# Mutating a minibinder against a Roseobacteraceae DUF4275 protein

The surface covered by the starting binder centred on a target helix, where leucine and valine side chains lay beside glutamine and arginine, and extended to nearby loops. The target was a DUF4275 family protein from Roseobacteraceae, and the binder was an 85-residue minibinder.

Target sequence: MSLKKIQIESLLSEHEVDFSPVQSNESEQFKRLWLVAYAARVKKETGVWIHNRFRWHGFSYGFQSAVSGSDALTAYQSQWQAPYVIFDEEDTWAYHCTSEKYPDLTSSRADIYVAHHNMKWTMVFTHEQPHIGPYLAFKSKNVD

Starting binder: MGEEILDALLEIYEGAEDAGELADSFKEVARESKSLLTRIIAQALYDMLIDADENGLSEDDALEDVEDFLRELQEVDEEFAAEQQ

The two are predicted to dock like this:
Amino acid sequence: MSLKKIQIESLLSEHEVDFSPVQSNESEQFKRLWLVAYAARVKKETGVWIHNRFRWHGFSYGFQSAVSGSDALTAYQSQWQAPYVIFDEEDTWAYHCTSEKYPDLTSSRADIYVAHHNMKWTMVFTHEQPHIGPYLAFKSKNVD
Amino acid sequence: MGEEILDALLEIYEGAEDAGELADSFKEVARESKSLLTRIIAQALYDMLIDADENGLSEDDALEDVEDFLRELQEVDEEFAAEQQ
Repeated sequence: MSLKKIQIESLLSEHEVDFSPVQSNESEQFKRLWLVAYAARVKKETGVWIHNRFRWHGFSYGFQSAVSGSDALTAYQSQWQAPYVIFDEEDTWAYHCTSEKYPDLTSSRADIYVAHHNMKWTMVFTHEQPHIGPYLAFKSKNVD
Repeated sequence: MGEEILDALLEIYEGAEDAGELADSFKEVARESKSLLTRIIAQALYDMLIDADENGLSEDDALEDVEDFLRELQEVDEEFAAEQQ
């Protein structure tokens, strides 16, 4: 499921998030950085960076380790405060964000990617919750 | 990502004699570069080196991880550039 810009902006405002649009060329480069940080094993094992339509299948198929479910939400809301970027699966929007608390976007029923601005972690909300996701992942460890 | 950004970061990687020198160089780039994207990537590479040291990873493994990250950035750029042709 996807949200239009006005819908996600309204939701971010409801969560008291300060946001500004990421410029479109910067947005593409940030999303490429996300793939290297969180989908490198997907590419190695499947030949493509996005397996089966959704970036979060990298976690649900077990290519990349992640905390899932309510444990993921708890850990996500416990992360140290830092700026973050939020974007959709369809690559139609991205925002630079700051807020006092990391928003729980489960109610959107949409696929939403939250990333620490330096890629230290990513939180992913899926349209398949509670059955699949959410996922919290930390940048890939270099030792198996 | 831009070939220019990746070339500059690879030159820093290739010129450094050890992980400490590399971390110092990436930290300087993260503080001083006029390019926002360059600062973000340099900070991520610095953080990788610091986290590796704190977790007891060997220097050789830490340097390999930096190189792999940079190579993967080149690969993703090339793949998406080819798809737009």

All structures and binding outcomes were computed from predicted complexes rather than measured. Mutations were always in the binder.

## Along the target helix

The first mutant had phenylalanine in place of Gly2 and valine in place of Leu37. Gly2, in the N-terminal loop, grazed target Gln29, while Leu37 on helix 3 rested against it. In summary, the prediction was a neutral change. Phe2 reached target Gln29, Arg32 and Leu33, and Val37 met Gln29 and Phe30, but the added contacts brought no clear benefit and neither mutation was kept.

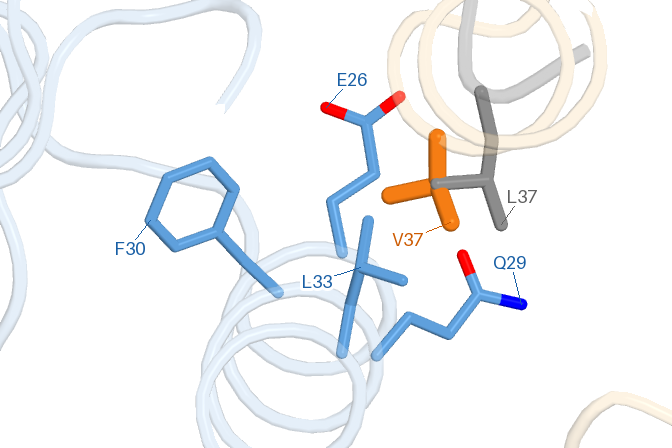
Valine in place of Leu37 near target Gln29, Phe30 and Leu33, with the old side chain gray, the new one orange and target residues blue. Throughout, dashed lines are the polar contacts of just the one model drawn; the text goes by what most predictions agree on, which may be fewer bonds.

Leucine in place of Phe69 altered a helix 4 residue that lay against target Leu33 and Val36. The predicted consequence was far worse binding. No reliable complex emerged, suggesting that this hydrophobic patch needed the ring's bulk or flat shape.

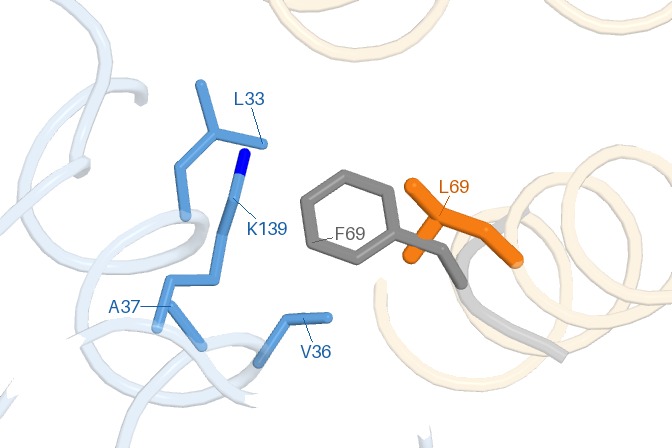
Leucine in place of Phe69, with target Leu33, Val36 and Ala37.

Isoleucine went in place of both Leu57, a loop residue without a steady target contact, and Asp77, which formed a salt bridge from helix 4 to target Arg32. The pair seemed to diminish predicted affinity greatly. The binder could not be placed with confidence, plausibly because the salt bridge was gone, although neither mutation was tested alone.

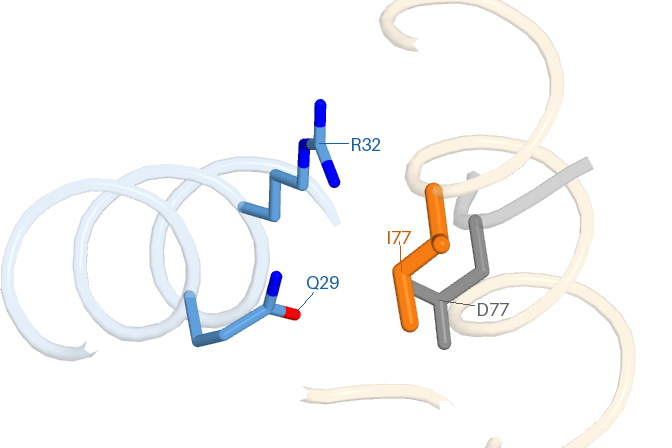
Isoleucine in place of Asp77, with target Gln29 and Arg32.

Next came glycine in place of Glu72, a helix 4 residue that leaned on target Val36. The computed result was a large improvement, and this became the best design so far. Gly72 only brushed target Val36 and Trp49, while binder Phe69 gained target Ala37 and binder Asp51 gained target Ser140. Removing a long, charged side chain may have let the helix settle against the hydrophobic surface.

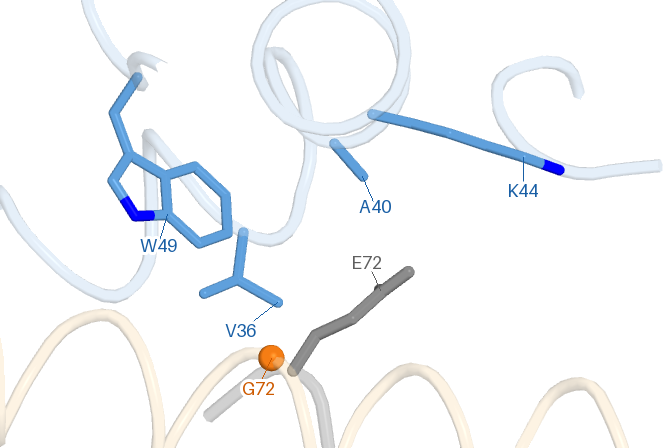
Glycine in place of Glu72, with target Val36 and Trp49.

## Helix 3 and its surroundings

On the Gly72 design, valine in place of Leu37 was combined with phenylalanine in place of Ile40. Leu37 had contacted target Gln29, and Ile40 had lightly touched target Phe30, Leu33, His117 and Asn118. For this pair, binding was predicted to worsen sharply. No dependable pose was found. Val37 had been tolerated earlier, so suspicion fell on Phe40.

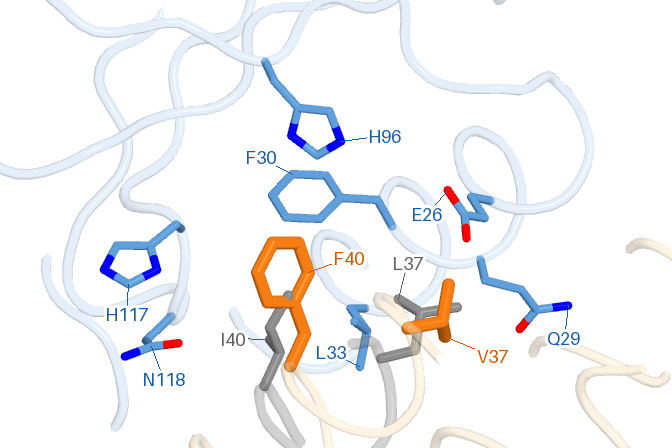
Phenylalanine in place of Ile40 and valine in place of Leu37, with target Gln29, Phe30 and His117.

Another mutant put phenylalanine in place of both Gly2, at the fringe of target Gln29, and the loosely engaged Ile40. These mutations appeared to cut modelled affinity severely. The binder's position was again uncertain, and Phe40 was the shared feature.

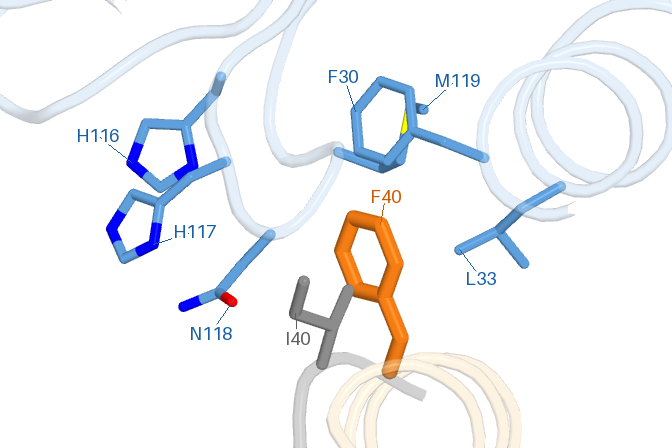
Phenylalanine in place of Ile40, with target Phe30, Leu33, His117 and Asn118.

Phenylalanine in place of Ile40 was then tried alone, at the same light contact with target Phe30, Leu33, His117 and Asn118. The prediction amounted to a large setback, with no convincing complex. This mutation was enough to disrupt the model, perhaps because the ring could not be accommodated with the rest of helix 3 unchanged.

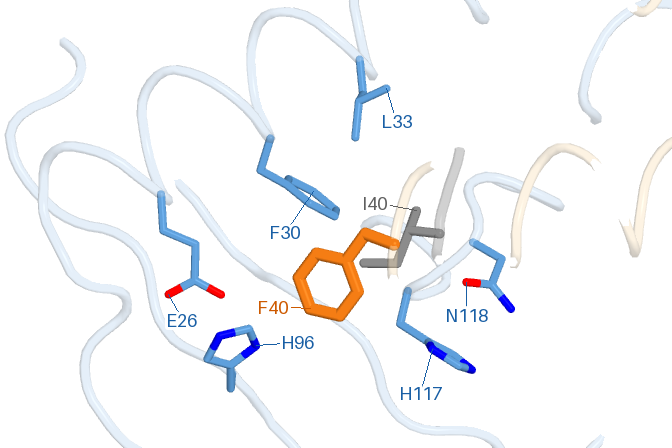
Phenylalanine in place of Ile40, with target Phe30, His96 and His117.

Phenylalanine in place of Ile41, which sat against target Leu33, came with isoleucine in place of Gly72, which skimmed target Val36 and Trp49. Their computed effect was much weaker binding. Phe41 contacted target Phe30 and Leu33, and Ile72 contacted Leu33, Val36 and Lys139, but the binder shifted and its Ala44 lost a backbone hydrogen bond to target Lys139. Added bulk at either position may have displaced it.

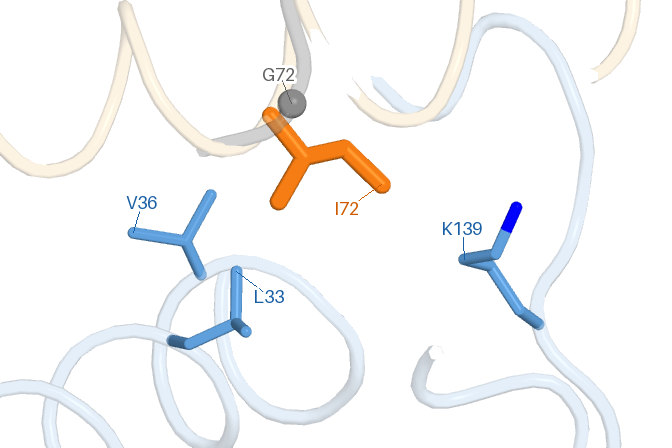
Isoleucine in place of Gly72 near target Leu33, Val36 and Lys139, with the old binder overlaid on the new pose.

Aspartate in place of Ser35, a loop residue with no consistent partner, accompanied isoleucine in place of Met48, which just reached target Lys139 from helix 3. Together they seemed to leave predicted affinity intact. Both positions stayed peripheral, which probably explained the indifference, and the Gly72 design remained the best so far.

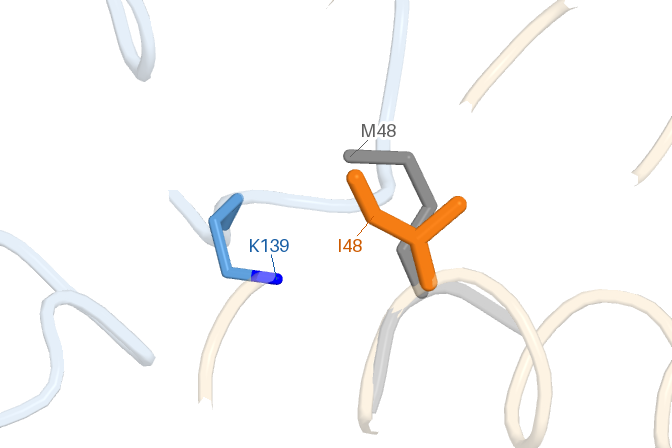
Isoleucine in place of Met48, with target Lys139.

Phenylalanine in place of Ile40 was next paired with alanine in place of Asp47. Ile40 had grazed the patch around target Phe30 and His117, and Asp47, further along helix 3, had grazed target Lys120 and Lys139. The predicted outcome was an improvement, and both mutations were carried forward.

Phe40 now nestled among target Phe30, Val85, His96 and His117, Ala47 met target Asn118, and binder Leu36 gained target Phe30 and His96. Only Ala47 separated this mutant from the one with Phe40 alone, so a small, uncharged residue there probably allowed helix 3 to seat the ring. Whether Ala47 would help by itself was untested.

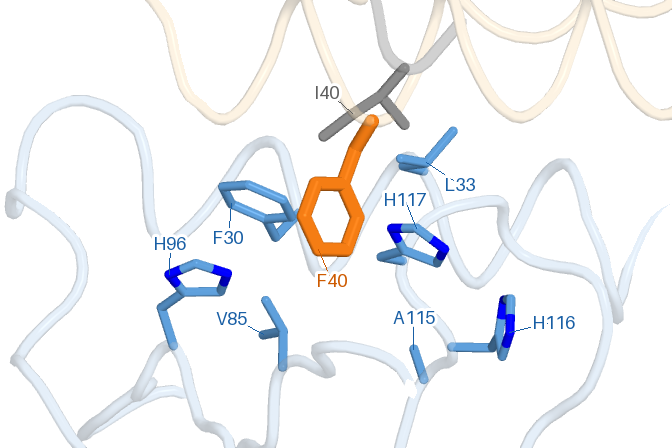
Phenylalanine in place of Ile40, with target Phe30, Val85, His96 and His117.

Tyrosine in place of Leu36 changed the residue now lying against target Phe30 and His96. Here modelled binding worsened greatly. Tyr36 retained only His96, and binder Phe40 lost its own contact with that histidine, suggesting that the larger, more polar side chain disturbed its neighbour's packing.

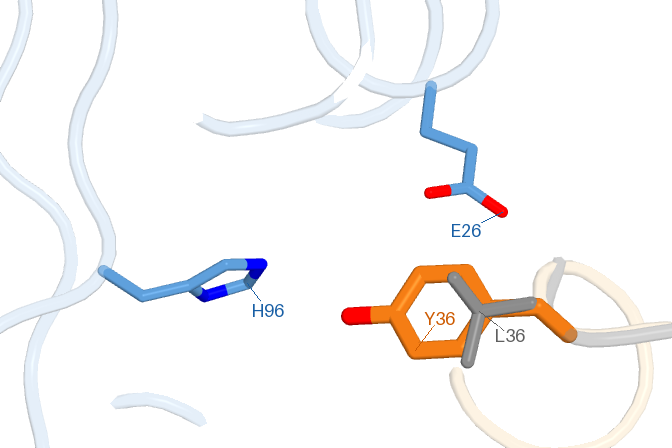
Tyrosine in place of Leu36 near target Glu26 and His96, with the old binder overlaid on the new pose.

## The end of helix 4

Isoleucine in place of Met48, at the edge of target Lys139, returned alongside aspartate in place of Glu79. Glu79 had formed a salt bridge with target Lys43, and both touched and hydrogen-bonded to target Trp49. The pair seemed to enhance predicted affinity and joined the best design so far. Both residues kept the same interactions, so the contacts did not explain the gain. The earlier neutral mutant containing Ile48 hinted at a role for the shorter acid without isolating it.

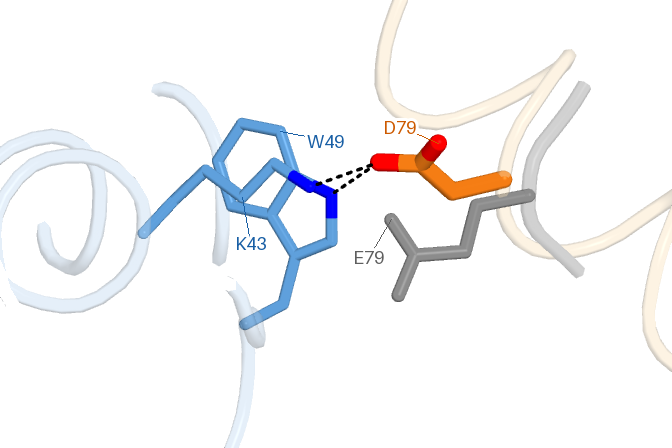
Aspartate in place of Glu79, with target Lys43 and Trp49.

Leucine went in place of both Asp77, the salt-bridge partner of target Arg32, and Phe80, which covered target Arg32, Leu35 and Trp49. In short, a large setback was predicted. No trustworthy arrangement remained, and the loss of the charge, the ring or both could have been responsible.

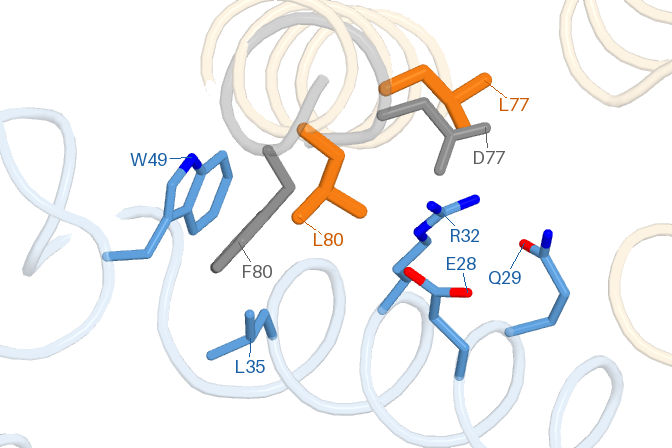
Leucine in place of Asp77 and Phe80, with target Arg32, Leu35 and Trp49.

## The target loops and adjoining helix

Alanine in place of Gln43 was combined with glutamate in place of Leu57. Gln43 on helix 3 had hydrogen-bonded to target His117, including its backbone, and touched Asn118, whereas Leu57 had no regular partner. With these mutations computed binding improved, and both were kept. Ala43 retained target Asn118, and Glu57 reached target Lys141. Less crowding at the loop, or an acid near the lysine, may have outweighed the lost hydrogen bonds.

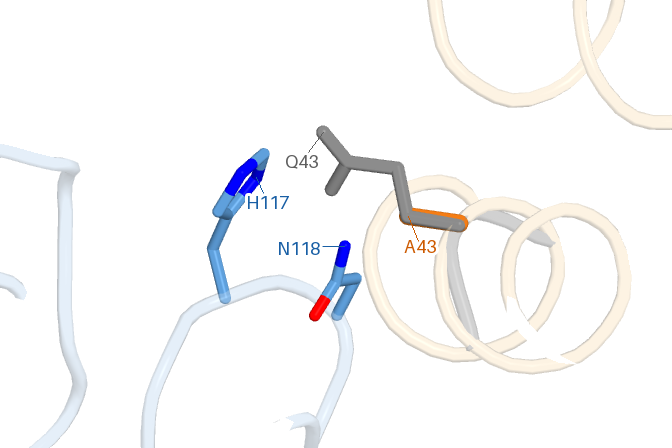
Alanine in place of Gln43, with target His117 and Asn118.

Methionine in place of Phe80 exchanged the ring against target Arg32, Leu35 and Trp49 for a flexible chain. It appeared to lower predicted affinity. Met80 kept Arg32 and Trp49 but missed Leu35, suggesting that the broad ring filled this site better.

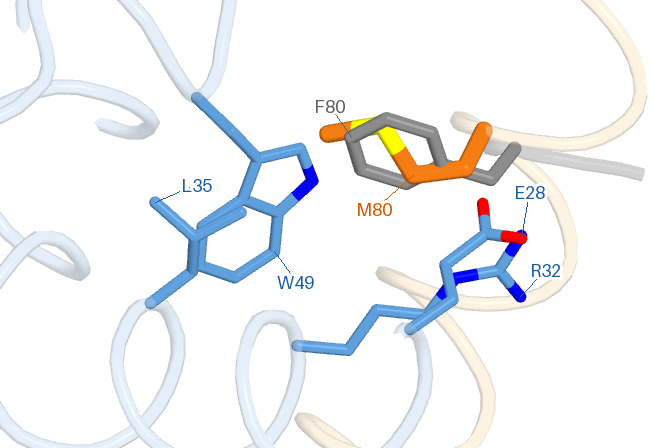
Methionine in place of Phe80, with target Arg32, Leu35 and Trp49.

Glutamate in place of Ala44 altered the point where helix 3 rested on target Met119. The modelled result was a major setback. The complex could not be predicted reliably, probably because a long, charged side chain did not suit this close, nonpolar contact.

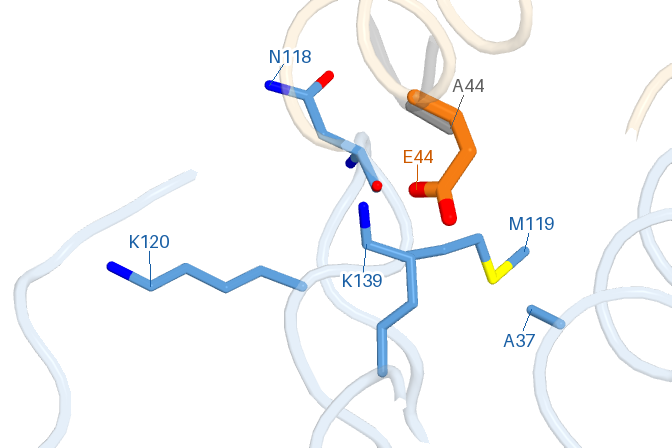
Glutamate in place of Ala44, with target Asn118, Met119 and Lys139.

Aspartate in place of Leu37 changed a residue that by then touched target Gln29 and Phe30. The expected consequence was far weaker binding. Asp37 kept only Gln29, binder Leu36 lost target Phe30, and binder Phe40 lost target His117. Since valine had been tolerated in the first mutant, charge beside the aromatic ring seemed a likelier cause than reduced size.

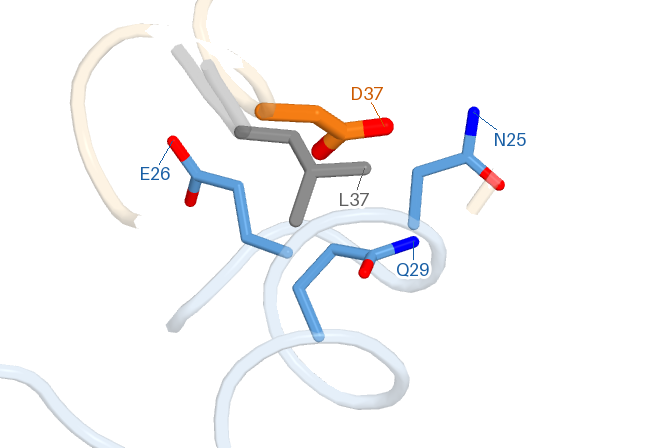
Aspartate in place of Leu37 near target Glu26 and Gln29, with the old binder overlaid on the new pose.

## The whole interface

The best design overall carried Phe40, Ala43, Ala47, Ile48, Glu57, Gly72 and Asp79. It was predicted to bind far better than the starting design, with a confidently modelled interface.

Final binder: MGEEILDALLEIYEGAEDAGELADSFKEVARESKSLLTRFIAAALYAILIDADENGESEDDALEDVEDFLRGLQEVDEDFAAEQQ

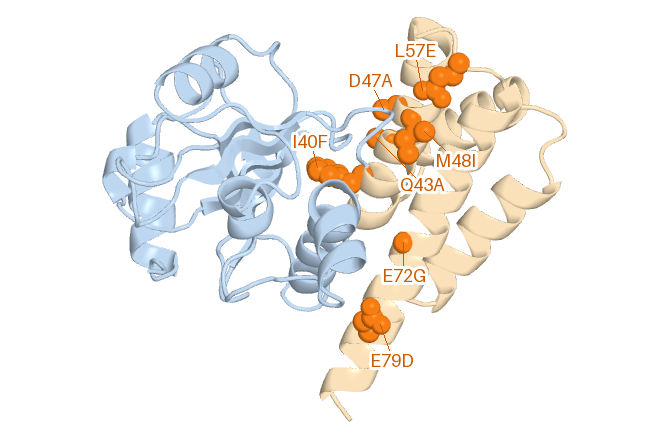
The final complex, with the target pale blue, the binder pale orange and side chains that differ from the start as orange spheres.

On helix 4, the predictions favored aromatic rings at binder position 69, against target Leu33 and Val36, and at position 80, against target Arg32, Leu35 and Trp49. Binder Leu73 and Val76, never varied, extended this hydrophobic face, and glycine suited position 72. Acids at 77 and 79 paired with target Arg32 and Lys43.

On helix 3, the predictions favored aliphatic side chains at 36 and 37 beside target Phe30, and small residues at 43, 44 and 47 against the target loop bearing Asn118 and Met119. Phenylalanine at 40 reached target Val85 and His96, but was favored only together with Ala47. The models argued against acids at 37 or 44, tyrosine at 36, enlarging 41 and 72 together, and giving up either ring on helix 4.